# Mutations at the interface of a minibinder with a mismatch-specific DNA glycosylase

Target, a mismatch-specific DNA glycosylase from Bacillota: MTSELIIPNLLSDHLKILFVGINPGLRSAAVGHHFAGYSNRFWRLLADCGLTEHRLTAAQDSCLLNYDFGITNIVARASANAAELSRAEFEAGAEAFLALIQQHRPRIIAYLGKDSYRYVGKKRNFSWGIQPSSVFAFSLDFVLPNPSGLNRMPYQEQLYWYQQVKFRLDQTNSSPD

Starting binder, 74 residues: SKVAQMMQDLDPLANFLRNPATRADTERLAGEFRRAVAAGTASDDSAVFQRLKNFVDRALKQQERDQLRRERRQ

Computed backbone of the complex, before any changes:
Amino acid sequence: MTSELIIPNLLSDHLKILFVGINPGLRSAAVGHHFAGYSNRFWRLLADCGLTEHRLTAAQDSCLLNYDFGITNIVARASANAAELSRAEFEAGAEAFLALIQQHRPRIIAYLGKDSYRYVGKKRNFSWGIQPSSVFAFSLDFVLPNPSGLNRMPYQEQLYWYQQVKFRLDQTNSSPD
Amino acid sequence: SKVAQMMQDLDPLANFLRNPATRADTERLAGEFRRAVAAGTASDDSAVFQRLKNFVDRALKQQERDQLRRERRQ
């Protein structure tokens, strides 16, 4: 009996941050946990930027819900490389993703890689970091480097951008009501 | 460590692989790996870990390729 190439989304109501990948890697799908590739930097980046108190493993991915952080992907189908995804898969995934956002209304949406945001946001020109306008008015959009081991951006540069999410989150948490 | 992560992932990985010969080879390499862990000789750079990791990575890619071929025929 073969397993489906699907990983459950990590979602709840009133998420502080929803992290959005393009699609799962093959190892992640096989083990049923997000960002499980051995070269993937996601869990290290979250700890190093201060979003999590400790470096979580992929097997502990559901513990992110204790931080009010979630994870989803634009396309549910796993692949070795996101470039293998068809336009039709992206279009269907983007439609379902936008419905999920409307339902769960996260405070911050952190898109992992420019390709995920380019398609969902229907934008060609944008920078890393916080976006001047968001797809949904109730959320703040960030675009962060893809944590995949295939990304050649130096780690310290990736960390800088993840730190910008932490910085913004801390400003929100420290504000008087 | 990557060794500790692989120890947790062996059963899910073996169950995920559909090809019986590939599954059998994975279990053989997993056995070698488990023995090295018990003996204290497995590390992220050890040959036993790298052989298992590389074999599983190739097997997953082949399985994805085969799945895509089946879907395109429909």
């Amino acid at each position: 009996m073969t397993s489906e190439l699907i990983i459950p989304n990590l979602l709840s109501d009133h998420l502080k941050i929803l992290f959005v990948g393009i699609n799962p890697g093959l190892r992640s799908a096989a083990v049923g946990h997000h960002f499980a590739g051995y070269s993937n930097r996601f869990w290290r980046l979250l700890a190093d930027c201060g979003l999590t108190e400790h470096r979580l493993t992929a097997a502990q991915d559901s513990c992110l819900l204790n931080y009010d952080f979630g994870i989803t992907n634009i396309v549910a189908r796993a692949s070795a490389n996101a470039a293998e995804l068809s336009r039709a898969e992206f279009e269907a995934g983007a439609e379902a993703f936008l419905a999920l956002i409307q339902q769960h209304r996260p405070r911050i949406i952190a898109y992992l890689g420019k390709d995920s945001y380019r398609y969902v946001g229907k934008k060609r020109n944008f920078s890393w970091g916080i976006q001047p306008s968001s797809v949904f008015a109730f959320s703040l959009d960030f675009v962060l480097p893809n944590p995949s081991g295939l990304n050649r951006m130096p780690y310290q540069e990736q960390l800088y951008w993840y730190q910008q999410v932490k910085f913004r989150l801390d400003q929100t948490n420290s504000s008087p009501d | 460590s990557k060794v500790a992560q692989m120890m947790q992932d062996l059963d899910p990985l073996a169950n995920f692989l559909r090809n019986p010969a590939t599954r059998a080879d994975t279990e053989r390499l997993a056995g070698e790996f488990r023995r090295a862990v018990a003996a204290g000789t497995a590390s992220d750079d050890s040959a036993v870990f790298q052989r298992l990791k590389n074999f599983v990575d190739r097997a997953l890619k082949q399985q994805e390729r085969d799945q895509l071929r089946r879907e395109r025929r429909q």

The site comprised a helical patch of the target (L26, R27, A29, A30 and V31) and nearby loop residues (M1, T2, E4, L5, Y38, S39, R77 and A80). In the starting complex, binder helix 1 lay across target Y38, V31 and A30, while helix 3 ran from target Y38 past L26 toward R77 and A80. All structures and binding outcomes here are computational predictions, not measurements.

Each variant was built on and compared with the current lead, initially the starting binder. Residues belong to the binder unless assigned to the target.

## The outer end of helix 3

L68P was predicted to bind more weakly. L68 had only grazed target R77, and proline made no persistent target contact. E64 also lost its contact with target S79, suggesting that proline, which lacks a backbone amide hydrogen, disturbed the preceding helical turn.

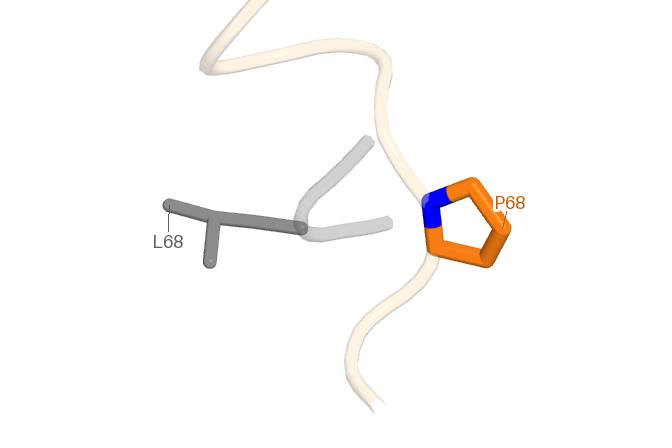
L68P with the old binder laid onto the new pose and no target residue near enough to draw; close-ups show old side chains in gray, new ones in orange and target residues in blue. Only one of the repeated predictions is pictured each time, with dashes for its possible hydrogen bonds; the discussion ignores those that don't recur across predictions.

## Helix 1 and the adjoining segment

F16W greatly underperformed in silico. F16 had rested against target A30, whereas the tryptophan variant could not be placed reliably. The larger indole may have fitted poorly against this small helical residue.

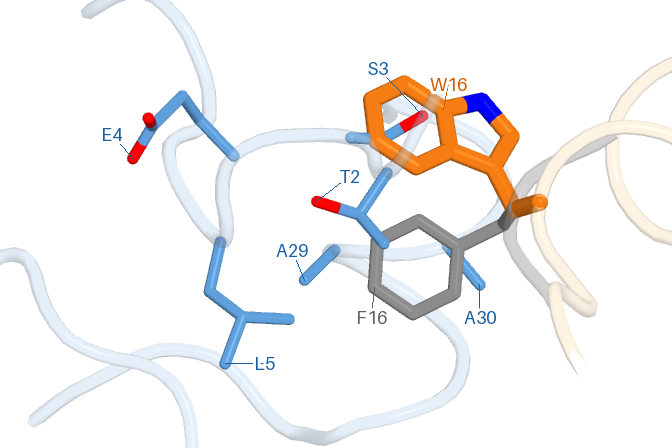
F16W laid onto the earlier pose, near target E4, L5, A29 and A30.

Predicted affinity decreased with K2E. Both lysine and glutamate lay against target Y38. Elsewhere, D9 gained contact with target R27 and L60 lost target A30. The charge reversal may have shifted the binder, although the local contacts did not explain the result.

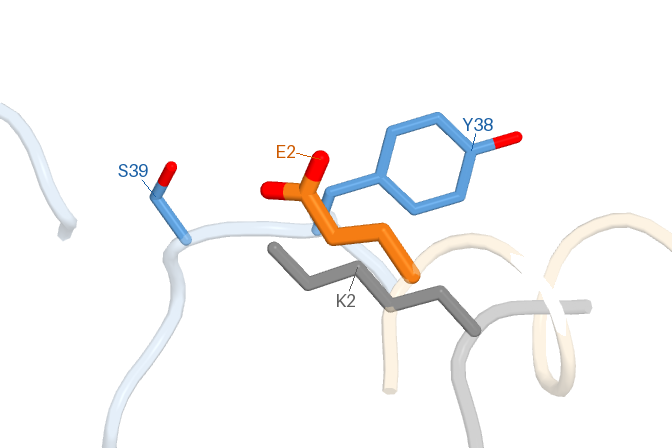
K2E beside target Y38 and S39.

F16I+R18K+R23V was predicted to bind far worse, and no dependable complex emerged. Of these residues, only F16 had consistently touched the target, at A30; R18 lay in a loop and R23 in helix 2. Replacing the ring with a β-branched side chain was a plausible cause, but the mutations were not separated.

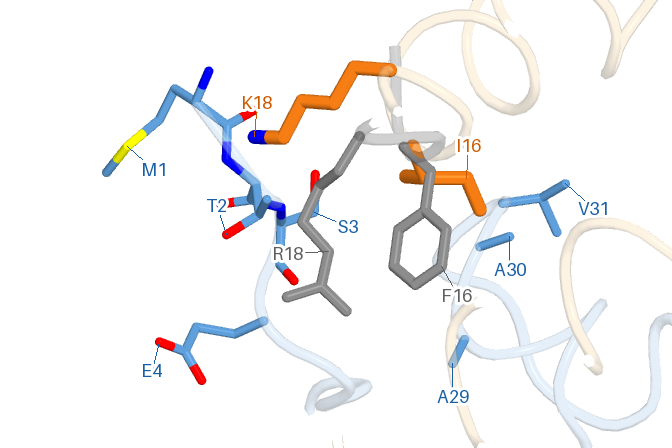
F16I and R18K laid onto the earlier pose, near target E4, A29, A30 and V31.

M6Y was predicted to be strongly deleterious. M6 had leaned against target Y38, and with tyrosine the binding mode became uncertain. Flexible methionine could presumably adapt to the target's ring in a way that a rigid aromatic could not.

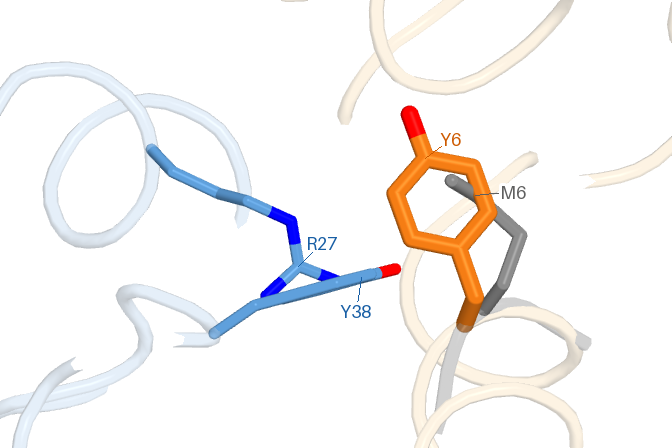
M6Y laid onto the earlier pose, beside target R27 and Y38.

## Helix 3 over target L26

L60E underperformed in silico. Leucine had covered target L26 and A30. Glutamate still touched target L26 and hydrogen-bonded to its backbone, but the binder adopted a different pose without that A30 contact. The new bond apparently did not compensate for placing a charge on a nonpolar patch.

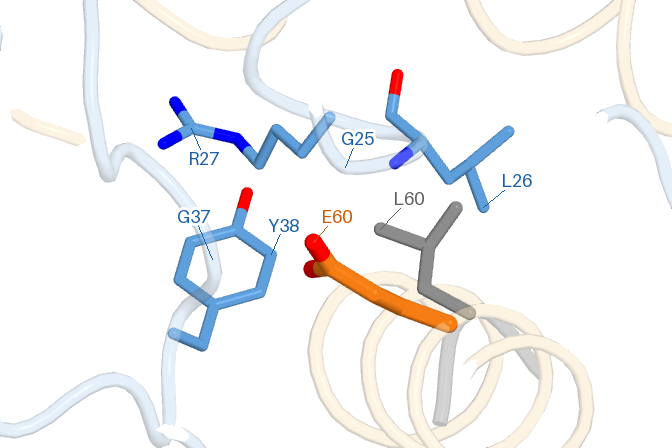
L60E with the old binder laid onto the new pose, near target L26, R27 and Y38.

E64F was predicted to bind more tightly and became the current lead. Glutamate had contacted target L26 and S79 and formed a salt bridge with R77, but it also sat near the like charge of target E84. Phenylalanine instead nestled among target L5, L26, A29 and A78. Additional contacts joined D9 to target R27, Q67 to target L5 and L68 to target R77. Nonpolar burial and relief of repulsion probably outweighed the lost salt bridge.

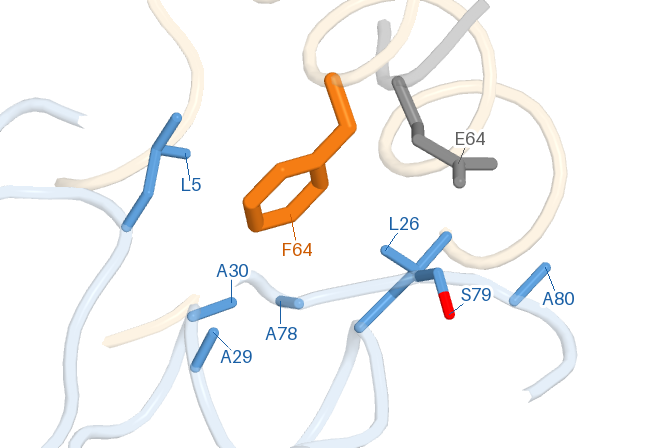
E64F among target L5, L26, A29, A78 and S79.

## The middle of helix 1

With D9P, predicted affinity fell sharply. D9 had contacted target V31 and formed a salt bridge with target R27; the proline variant had no well-defined placement. Besides removing the charge, proline probably distorted the helix that presented the neighboring interface residues.

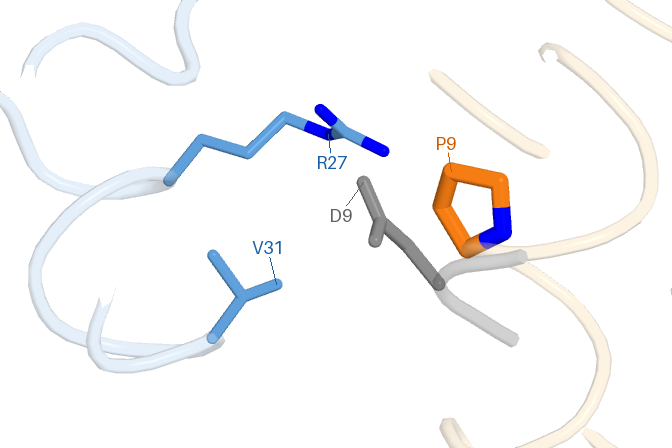
D9P laid onto the earlier pose, beside target R27 and V31.

## The nonpolar surface around target A29 and A30

F64L was predicted to bind worse. Leucine retained target L5 and L26 but exchanged A29 and A78 for S79. K61 gained target A80, while Q67 lost target L5 and L68 lost target R77. The branched side chain seemed to cover this surface less well than the ring.

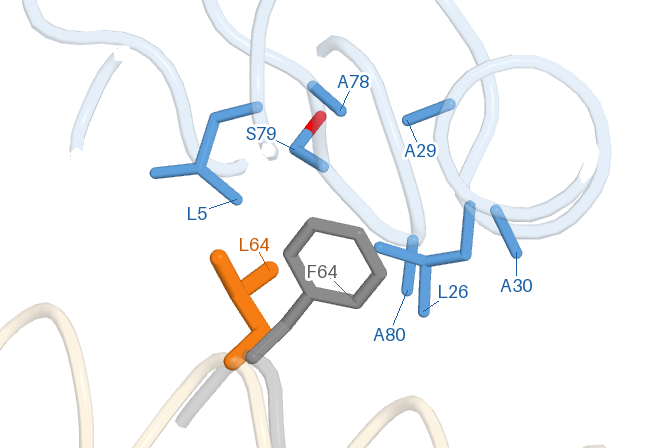
F64L among target L5, L26, A29, A78 and S79.

Q5N+K61D+F64L underperformed by a wide margin in silico and gave no trustworthy complex. Q5 had touched target R27 and Y38 and hydrogen-bonded to the backbone of target A36, while K61 had lain against target L26. Because F64L alone was less damaging, shortening Q5, reversing the charge at 61, or both probably added to the loss.

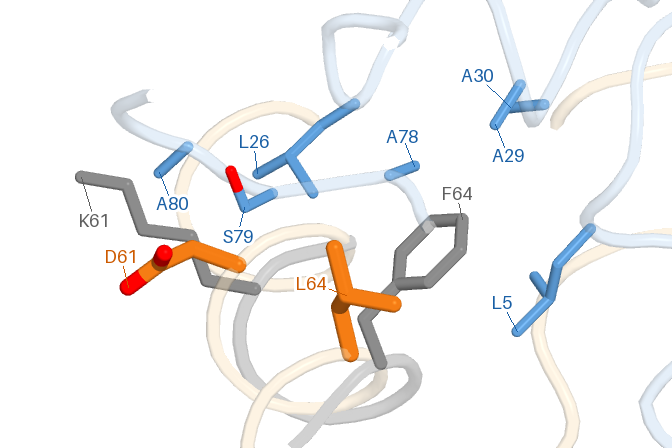
F64L and K61D near target L5, L26, A78 and A80.

F64M was predicted to bind more weakly, leaving phenylalanine in place. Methionine kept target L5, L26 and A78 but missed A29. Q67 lost target L5, which F16 now touched. As with leucine, hydrophobicity alone did not appear to reproduce the ring's fit.

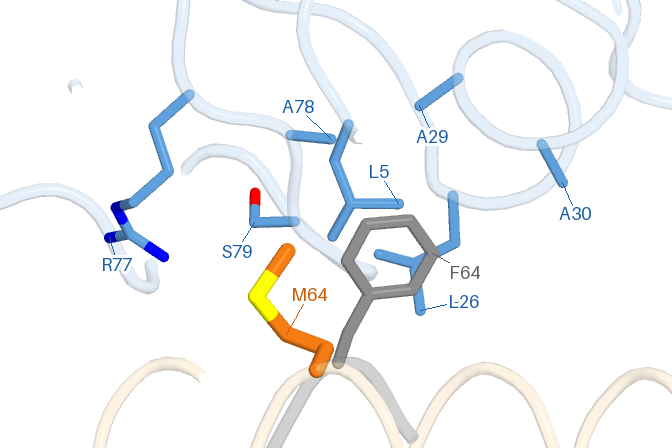
F64M among target L5, L26, A29 and A78.

F16L was predicted to be strongly deleterious. The ring had met target A30, and with leucine the binder could not be positioned with confidence. Since both a larger and a smaller side chain had fared badly on their own, position 16 seemed to depend on phenylalanine's particular shape.

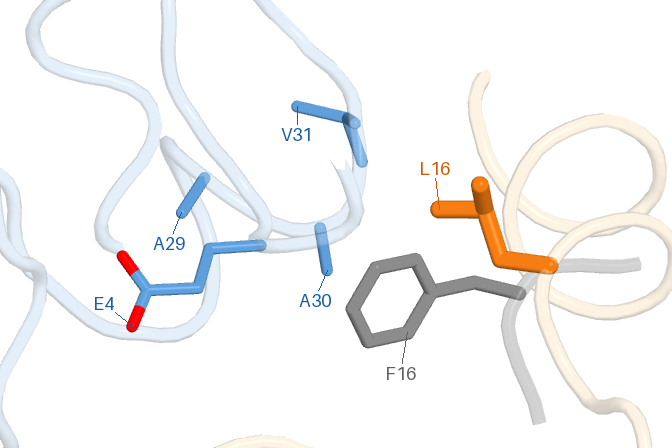
F16L near target E4, A29, A30 and V31.

## Around target R27 and Y38

Predicted affinity increased greatly with K53N, which was carried forward. Lysine had lain against target Y38, whereas asparagine hydrogen-bonded to target R27. D9 gave up its salt bridge with that arginine and instead contacted and hydrogen-bonded to target Y38, while L13 gained contact with target R27. Replacing a positive charge near the arginine with a neutral acceptor probably favored this rearrangement.

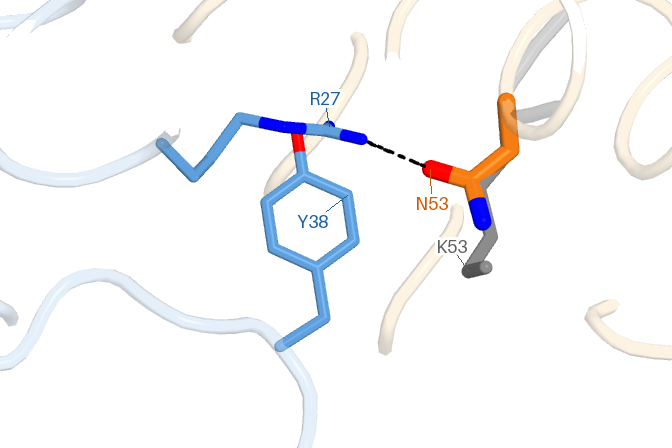
K53N beside target R27 and Y38.

## Both interface helices and the binder core

L13I+F33L+F64A outperformed the current lead in silico and replaced it. L13 had rested on target R27 and V31, but isoleucine only skimmed these and target A30 and Y38. Position 33, in helix 2, made no lasting target contact with either side chain. F64 had by then been touching target L26, A29 and A78, of which alanine kept only L26.

Meanwhile, F16 gained target A29 and V56 gained target R27. The reduced bulk may have let the helices settle differently, with F16 taking over A29. No single mutation could be credited, and alanine was never compared with phenylalanine in isolation.

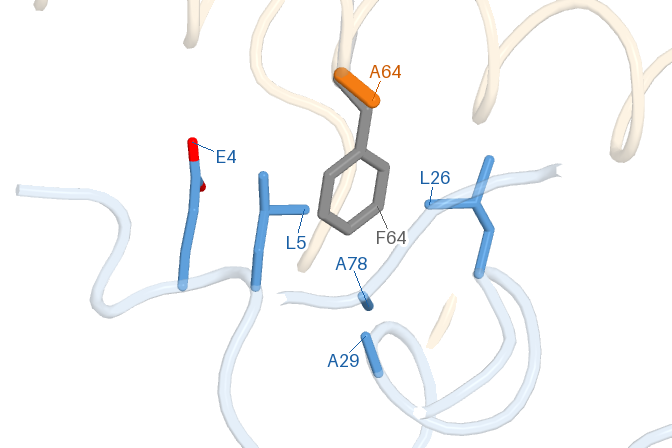
F64A near target L5, L26, A29 and A78.

K2R+F16L+N53S was predicted to bind much more weakly. K2 had touched target Y38 and hydrogen-bonded to S39; arginine kept Y38 and bonded to its backbone instead. F16 had spanned target E4, A29 and A30, whereas leucine reached target L5 and A30. Serine, like asparagine, hydrogen-bonded to target R27, and added a bond through its backbone.

M6 gained a backbone hydrogen bond to target Y38 and I13 settled against target V31. However, D9 lost its packing against target Y38, P12 lost target V31 and V56 lost target R27. Given its earlier result, F16L was a likely contributor, although the other mutations may have shared responsibility.

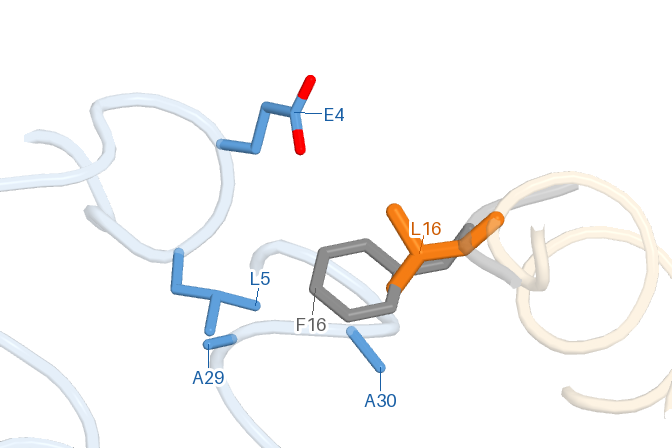
F16L near target E4, L5, A29 and A30.

## Helix 3 and the target's N terminus

F49K+Q67F+E71S was predicted to bind far worse. F49 had brushed target Y38, and lysine made no stable target contact. Q67 had touched target L5 and hydrogen-bonded to the backbone of M1; phenylalanine lay against target T2, E4 and L5 without that bond. E71 had contacted target M1 and T2 and bonded to the T2 backbone, all of which serine lost. N53 gained a backbone bond to target R27, while D9 lost packing against target Y38.

Losing polar partners for the target's exposed backbone was a plausible cause, but a charge at position 49 could also have unsettled the binder.

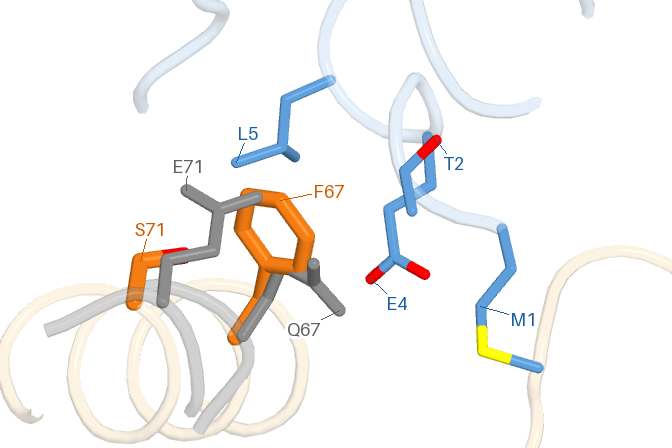
Q67F and E71S beside target M1, T2, E4 and L5.

## What the target favors

The best design overall carried L13I+F33L+K53N+E64A. It was predicted to bind far better than the starting binder, with a confidently modelled interface.

Final binder: SKVAQMMQDLDPIANFLRNPATRADTERLAGELRRAVAAGTASDDSAVFQRLNNFVDRALKQQARDQLRRERRQ

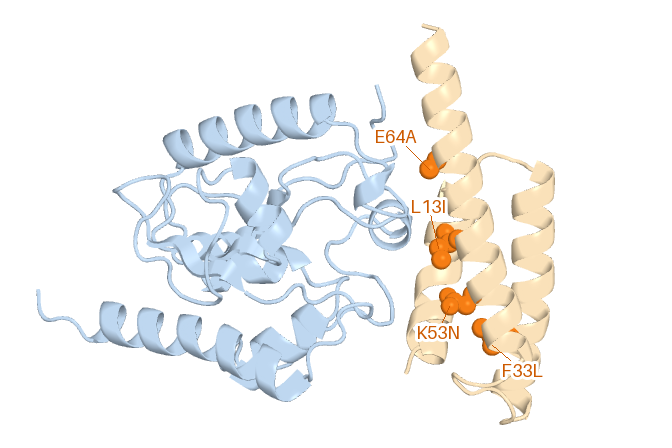
The final complex, with the target in pale blue, the binder in pale orange and side chains differing from the start as orange spheres.

The predictions favored a nonpolar center, with phenylalanine at 16 over target A29 and A30 and leucine at 60 over target L26 and A30. At 64, phenylalanine outperformed glutamate, leucine and methionine in silico, while alanine was favored in combination with I13 and L33.

Around target R27, the clearest predicted gain came from neutral, hydrogen-bonding asparagine at 53, accompanied in the final model by V56 and a salt bridge from D57. Target Y38 was surrounded by K2, Q5, flexible M6 and hydrogen-bonding D9. At the target's N terminus, the long polar side chains of Q67 and E71 bonded to the backbone and R18 paired with target E4, although none was tested alone.

The predictions argued against proline at 9 or 68, glutamate at 2, 60 or 64, tyrosine at 6, and exchanging F16 for larger or aliphatic side chains.